A binder for this site on the perlucin-like protein of scallops (Pectinidae) faces a mixed chemical problem. Acidic side chains, arginines and aromatic rings lie close together, many of them on loops, so a partner must cover hydrophobic surface without stranding the neighbouring charges. The binder here is a nanobody, numbered sequentially along its chain. All structures and outcomes come from computation, and none has been checked by experiment.

Target sequence: MARNSEIIVPLKRVLSSATGCRNGWVRFENSCYFFSKDAETWAEASIMCTDLHSHLAILESTAENTFLKAEAHRFNAVGYWIDGTDLEVENVWRWTSNGDKLAFTDWGGNDPNAGTSANCLVLWRDFSYQWADEGCRRIYNFLCEMSLRQWRGRPSDRMMENSFVTKRSGNES

Starting nanobody: QVQLVESGGGLVQAGGSLRLSCAASGSTFSEYSVGWYRQAPGKQRELVAAIRSHDSTYYADSVKGRFTLSRDNAKNTVYLQMNSLKPEDTAVYYCNVYDGTEYWGQGTQVTVSS

Modelled complex:
């Protein structure tokens, strides 16, 4: 593993999992996802994802959503913040990281139902991680996403100087 | 630190009613989700009903139309009115509160005899 003690794998590198994502992140297609262990407000969760060189997750397909709900069941937090809000225009939900209006949705129960008091999206355990609208100052775990290409392009993923380095991993700054 | 105390359980004949209470200390329910779960012997704990901070409610299909949640914020208490009880409703009922940390009560036994 360590770069300095072996030809095979450089060391000082940030560790990669077999999926090509950082340790502790799970892969789906070309993205890596982090299910936090800590709970935060939506805004603090967004900042923490940014500090991890990522963003709150954007869920755009049935396949992606199904995978993430299955993983959420495994980690079993009460809820996971994702990137959507209607903070700019009430009842117009958008992904904040790219500005796109929600096209795919997976609302649970009769949500969204809280009007101006619930402007942020959460994958909510009681809806089997279908989507709920919640007050953005509520405290939930959170789900970060980064593209696999963005992760692999980071300078900290550089291989050892010799040609035998095969490990890929990210380090956060 | 939130402490939760459930009460109101007991033995009741099928078709009867019970009202469960969940009283909290250390925090207020008005800002948090409160859920009622139940666990029968040898089974996994299951969600029965939940009331959210903005008062939207969820009921499991098995209890819709028979169970009703309500909240009394002045008493920091949530109630589960259980009507038309069936033997399959027999379980320990637990109150759950989430404020970034999950808190569980100790449970109250409900037994429905035929």

Each candidate is compared with its parent, the best design up to that point. Mutations are always in the nanobody.

## Candidate 1

Glu31 to Gln in CDR1 is combined with Glu102 to Gln in CDR3. Glu31 makes a backbone hydrogen bond to target Arg138, while Glu102 rests against target Val78 and forms a salt bridge with Arg125. The candidate ranks far lower and has no reliable binding pose. Lost charge is a plausible cause, though this pair cannot show which position matters.

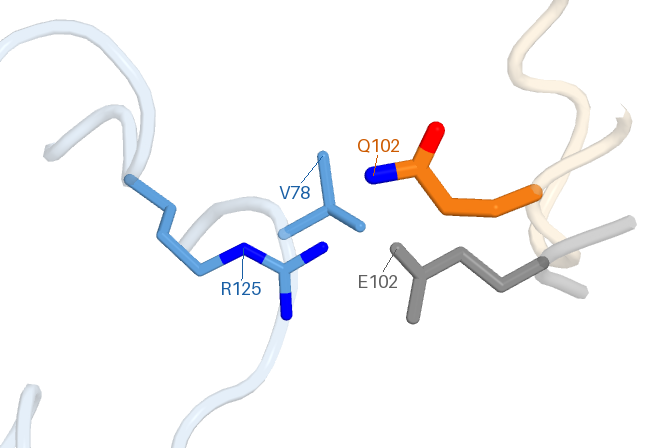
Glu102 to Gln beside target Val78 and Arg125, with the old side chain gray, the new one orange and the target blue. Here and below, any dashes link polar atoms that lie close in one sampled model; a bond that most other predictions lack is treated as absent in the text.

## Candidate 2

Ser53 to Tyr enlarges a CDR2 residue that only grazes target Arg138. Predicted binding is essentially unchanged. The tyrosine lies against Arg138 and hydrogen-bonds to the target backbone at Ser117 and Gly135, so added contacts need not bring a net gain.

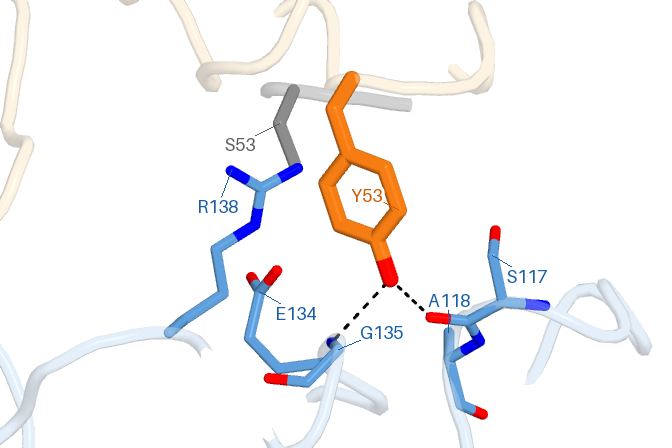
Ser53 to Tyr near target Ser117, Gly135 and Arg138.

## Candidate 3

His54, which leans on target Ala114 from CDR2, becomes Trp. The ranking holds steady. The larger ring meets target Ser117 instead and binder Ser53 reaches Arg138, but binder Arg52 loses its hydrogen bond to the Asp133 backbone. These changes may cancel.

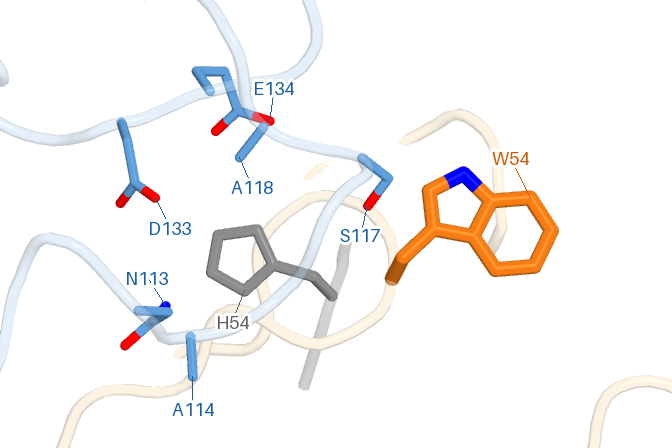
His54 to Trp near target Ala114 and Ser117.

## Candidate 4

Ala50 to Lys alters a CDR2 residue scarcely touching target Asp126. Tyr98 to Val removes a CDR3 ring that sits against target Val78 and Tyr140, along with a hydrogen bond to the Ile139 backbone. Together they are predicted to weaken binding greatly, leaving no dependable pose. Crowding by lysine, loss of the ring, or both could be responsible.

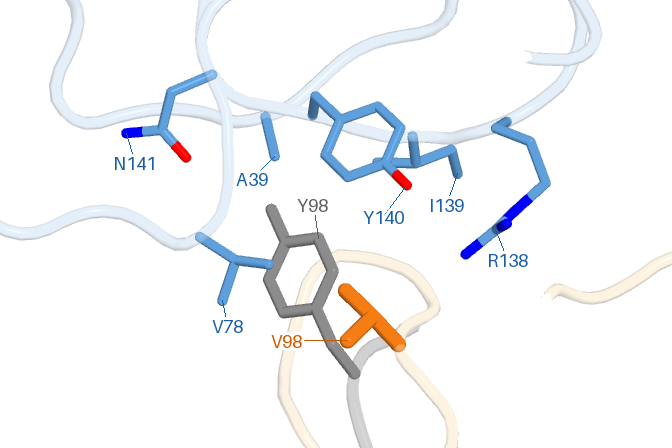
Tyr98 to Val among target Val78, Ile139 and Tyr140.

## Candidate 5

Ser33 to Ile changes a CDR1 residue in faint contact with target Trp124, Arg138 and Tyr140, and Tyr58 to Lys replaces a CDR2 ring lying on Phe127. This candidate ranks level with the parent. Isoleucine fits against Trp124 and Tyr140, and lysine still covers Phe127, suggesting that this contact does not require an aromatic partner.

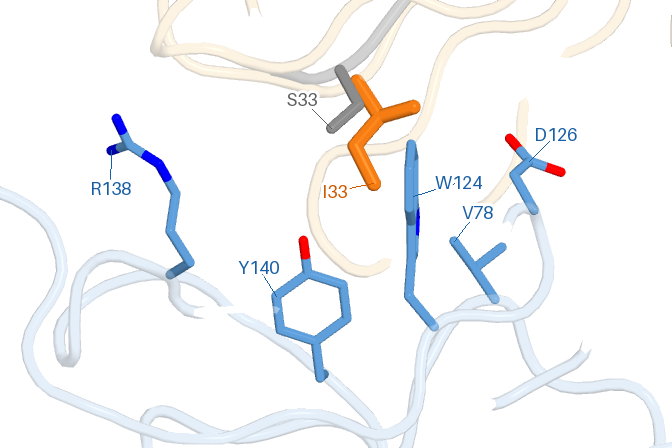
Ser33 to Ile near target Trp124 and Tyr140.

## Candidate 6

Glu31 to Ile alters the residue whose backbone bonds to target Arg138, while Gly100 to Val adds bulk where CDR3 skims target Ala39 and Ile139. Little changes in predicted binding. Neither new residue keeps a steady contact, but the pose shifts and binder Ser56 hydrogen-bonds to target Asn110 and Asp111, perhaps compensating. The charge of Glu31 appears dispensable.

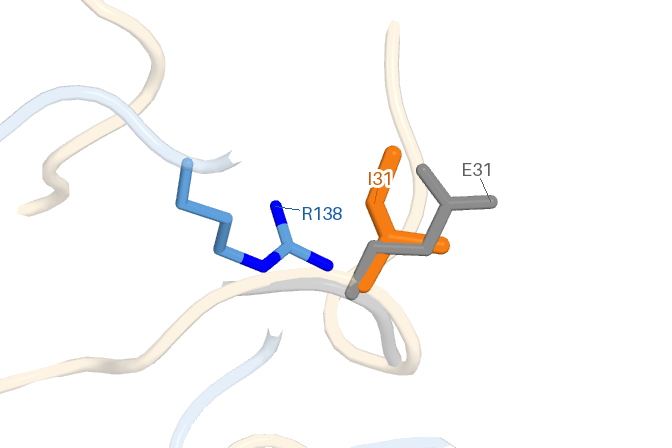
Glu31 to Ile near target Arg138, with the old binder superposed on the new pose.

## Candidate 7

Arg52 to Ile replaces a CDR2 residue that forms salt bridges with target Asp111, Asp133 and Glu134, lies on Trp124 and hydrogen-bonds to the Asp133 backbone. The mutation ranks lower, and the pose becomes uncertain. A branched hydrocarbon probably suits this acidic cluster poorly, which need not mean that only arginine will serve.

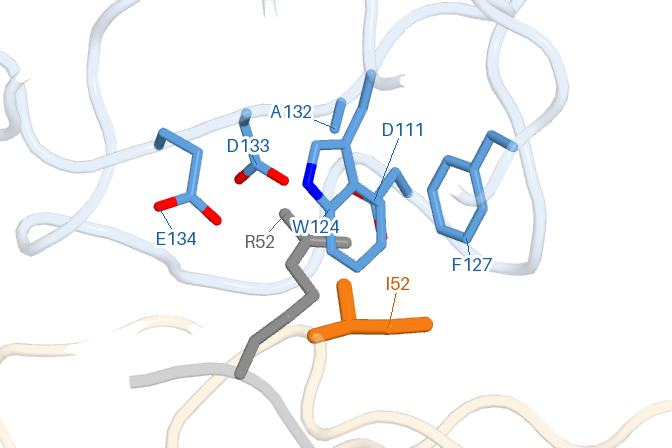
Arg52 to Ile near target Asp111, Asp133 and Glu134, with the variant superposed on the parent's pose.

## Candidate 8

Ala50 to Val, at the fringe of target Asp126, accompanies Tyr98 to Asn, which removes the ring from Val78 and Tyr140. The pair is predicted to weaken binding. Valine reaches target Trp124, but asparagine retains only Val78, giving up Tyr140 and the Ile139 hydrogen bond. The missing ring is the likelier cause, although it is not isolated.

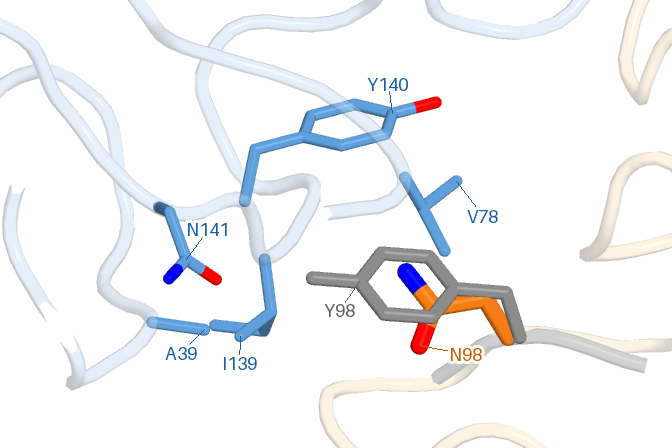
Tyr98 to Asn among target Val78, Ile139 and Tyr140.

## Candidate 9

Glu102 to Gln now stands alone, changing the partner of target Val78 and Arg125. It ranks far below the parent, with no trustworthy pose. Glutamine has nearly the shape of glutamate but no charge, which points to the salt bridge as an anchor. This mutation would suffice to explain candidate 1.

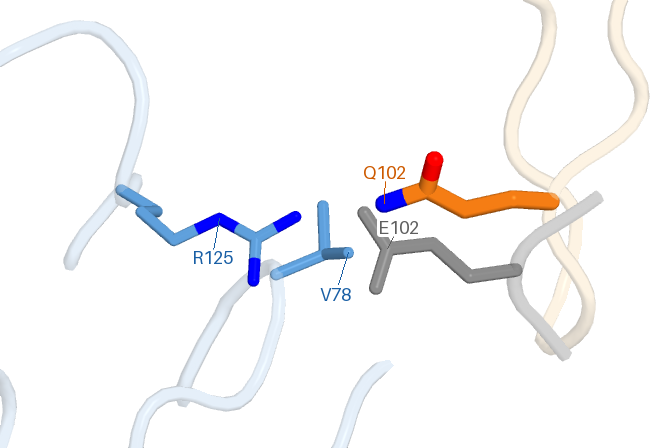
Glu102 to Gln beside target Val78 and Arg125.

## Candidate 10

Tyr32 to Asp changes a CDR1 residue that brushes target Arg138, and Tyr58 to Asn changes the one resting on Phe127. The combination is predicted to strengthen binding and becomes the parent. Asp32 forms a salt bridge with Arg138, while Asn58 stays on Phe127 and hydrogen-bonds to the target's Asp126 backbone. Binder Ser56 also gains a hydrogen bond to Asp111. Better polar pairing probably helps, but the credit cannot be divided.

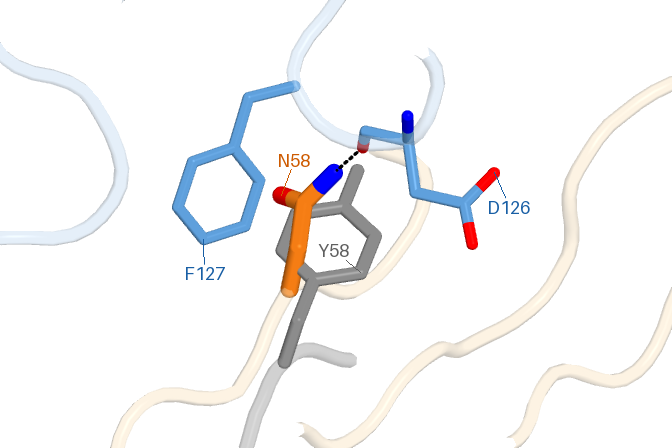
Tyr58 to Asn beside target Asp126 and Phe127.

## Candidate 11

Ser56 to Asn modifies the CDR2 residue hydrogen-bonded to target Asp111, and Glu102 to Tyr replaces the acid facing Arg125. The ranking falls sharply and no convincing pose emerges. Losing that salt bridge could account for the drop, leaving the effect of Asn56 unknown.

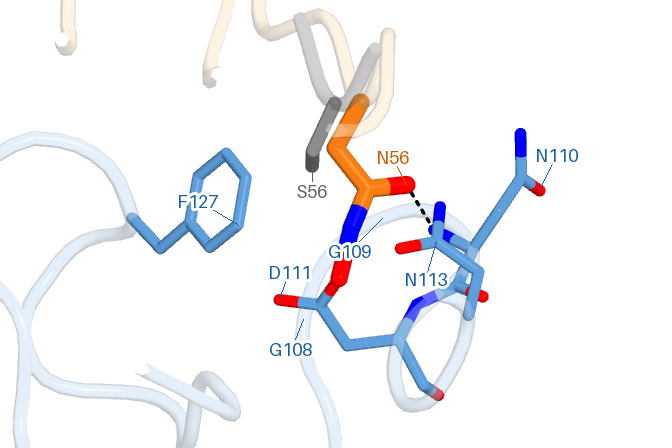
Ser56 to Asn near target Asn110, Asp111 and Phe127.

## Candidate 12

Thr57 to Lys affects a CDR2 residue in marginal contact with target Gly109 and Phe127. It ranks higher and is carried forward. Lysine touches the same residues just as lightly, so the contacts do not explain the gain.

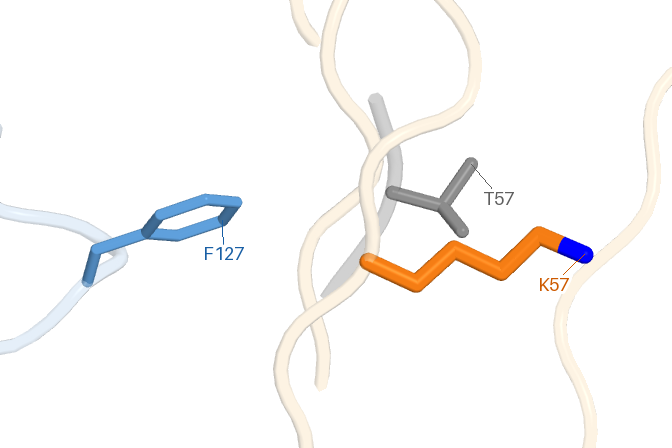
Thr57 to Lys near target Phe127.

## Candidate 13

In the current parent, His54 hydrogen-bonds to target Asn113 and lies against both it and Ala114. His54 to Ser leaves predicted binding about the same. Serine keeps a hydrogen bond to Asn113, suggesting that the ring contributes little.

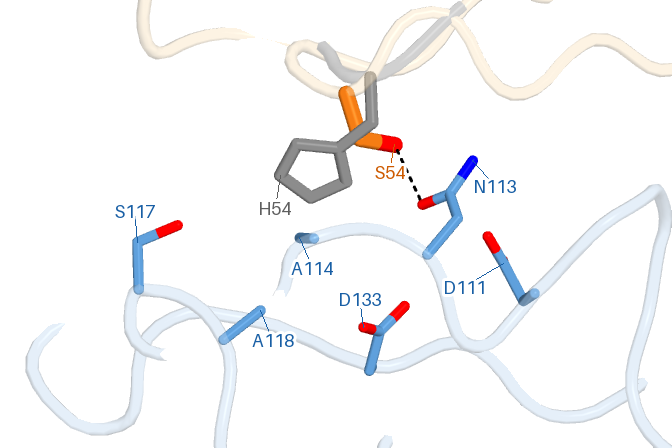
His54 to Ser near target Asn113 and Ala114.

## Candidate 14

Ala50 to Leu enlarges a residue now resting on target Asp126, while Glu102 to Met removes the acid beside Val78 and Arg125. A large weakening of binding is predicted, with the pose unresolved. Methionine might cover Val78 but cannot balance the arginine's charge, a loss that probably masks any effect of leucine.

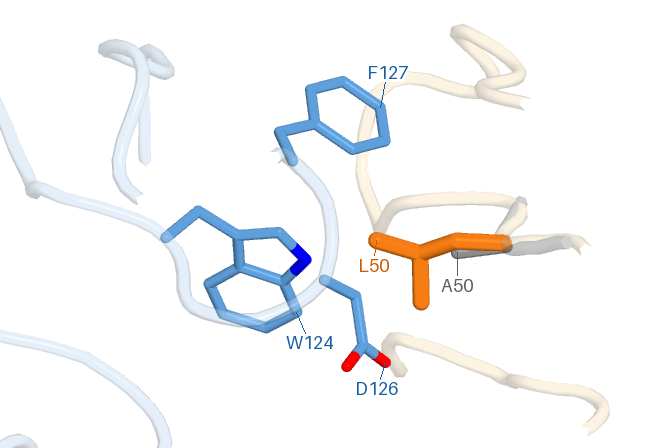
Ala50 to Leu near target Trp124, Asp126 and Phe127, with the variant superposed on the parent's pose.

## Candidate 15

Glu31 to Tyr, at the backbone contact with target Arg138, is paired with Ser56 to Leu. In this parent, Ser56 hydrogen-bonds to target Asp111 and the Asn110 backbone and touches Phe127. The candidate ranks lower. The pose shifts, leaving Tyr31 only just in reach of Arg138 and Leu56 against Asn113, and other contacts with target Trp124, Arg125 and Asp126 disappear. Since position 31 tolerated isoleucine, the lost serine hydroxyl is the stronger suspect, though unproven.

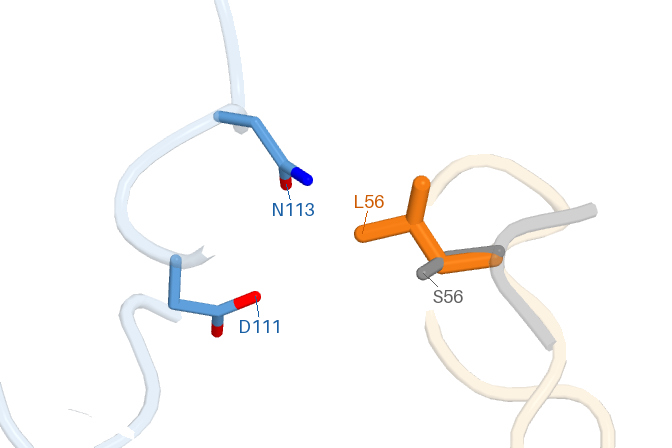
Ser56 to Leu near target Asp111 and Asn113, with the old binder superposed on the new pose.

## Candidate 16

Ser33 to Ala trims a residue now on target Trp124, and Arg52 to Ser removes the salt bridges to Asp111, Asp133 and Glu134. The result ranks alongside the parent. Both small residues contact Trp124, and hydrogen bonds appear from binder Ser53 to target Glu134 and from the binder's Lys57 backbone to Asn110. In this improved background the arginine is evidently replaceable, perhaps because serine suits polar surroundings better than isoleucine does.

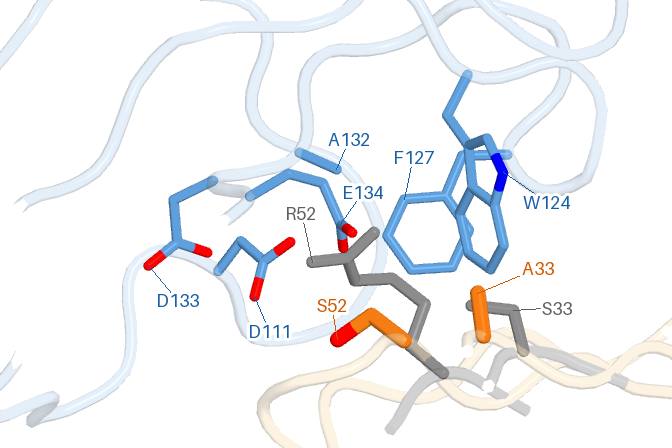
Arg52 to Ser and Ser33 to Ala near target Trp124, Asp111, Asp133 and Glu134.

## Candidate 17

Ser53 to Tyr, at a position now lacking steady contact, joins His54 to Ser, beside target Asn113 and Ala114. The two are predicted to strengthen binding, and both are kept. Tyr53 lies against target Ala114 and Glu134 and hydrogen-bonds to the latter, while Ser54 holds Asn113 and Ala114. Each was neutral alone, so the smaller neighbour may make room for the ring, although tyrosine was first tried in an earlier parent.

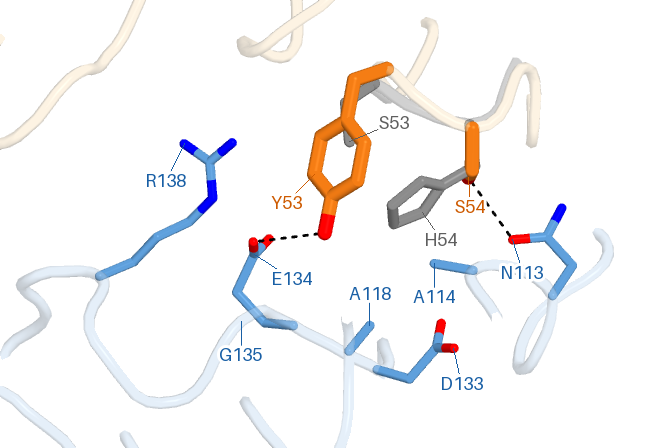
Ser53 to Tyr and His54 to Ser near target Asn113, Ala114 and Glu134.

## What the target asks of a binder

Candidate 17 is the best design overall, carrying Tyr32 to Asp, Ser53 to Tyr, His54 to Ser, Thr57 to Lys and Tyr58 to Asn. It ranks far above the starting nanobody, with moderate confidence in its modelled interface.

Final nanobody: QVQLVESGGGLVQAGGSLRLSCAASGSTFSEDSVGWYRQAPGKQRELVAAIRYSDSKNYADSVKGRFTLSRDNAKNTVYLQMNSLKPEDTAVYYCNVYDGTEYWGQGTQVTVSS

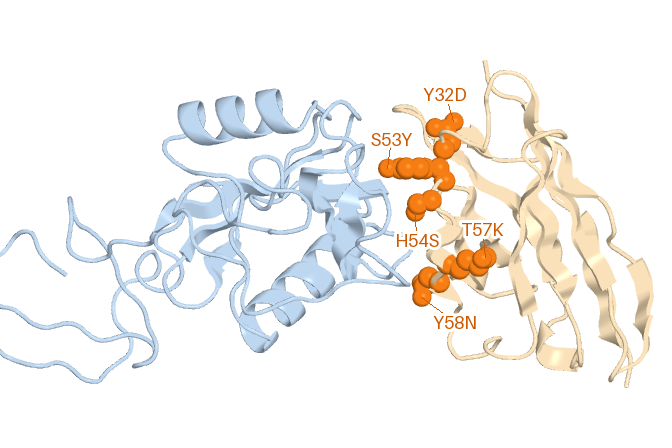
The final complex, with the target pale blue, the binder pale orange and side chains that differ from the start as orange spheres.

The predictions most clearly favor an acid at binder position 102, facing target Arg125. They also support, through paired mutations, a tyrosine at 98 across target Val78, Ile139 and Tyr140, and an acid at 32 for Arg138. Framework Tyr37 and Leu47 meet target Asp126 but remain untested.

In CDR2, the favored arrangement is tyrosine at 53 beside serine at 54, a small hydroxyl at 56 for target Asn110 and Asp111, lysine at 57, and asparagine at 58 for Asp126 and Phe127. Position 52 takes arginine or, in one setting, serine. The predictions argue against neutralising Glu102 or placing a branched hydrocarbon at 52 and, less firmly, against shrinking Tyr98 or enlarging Ser56.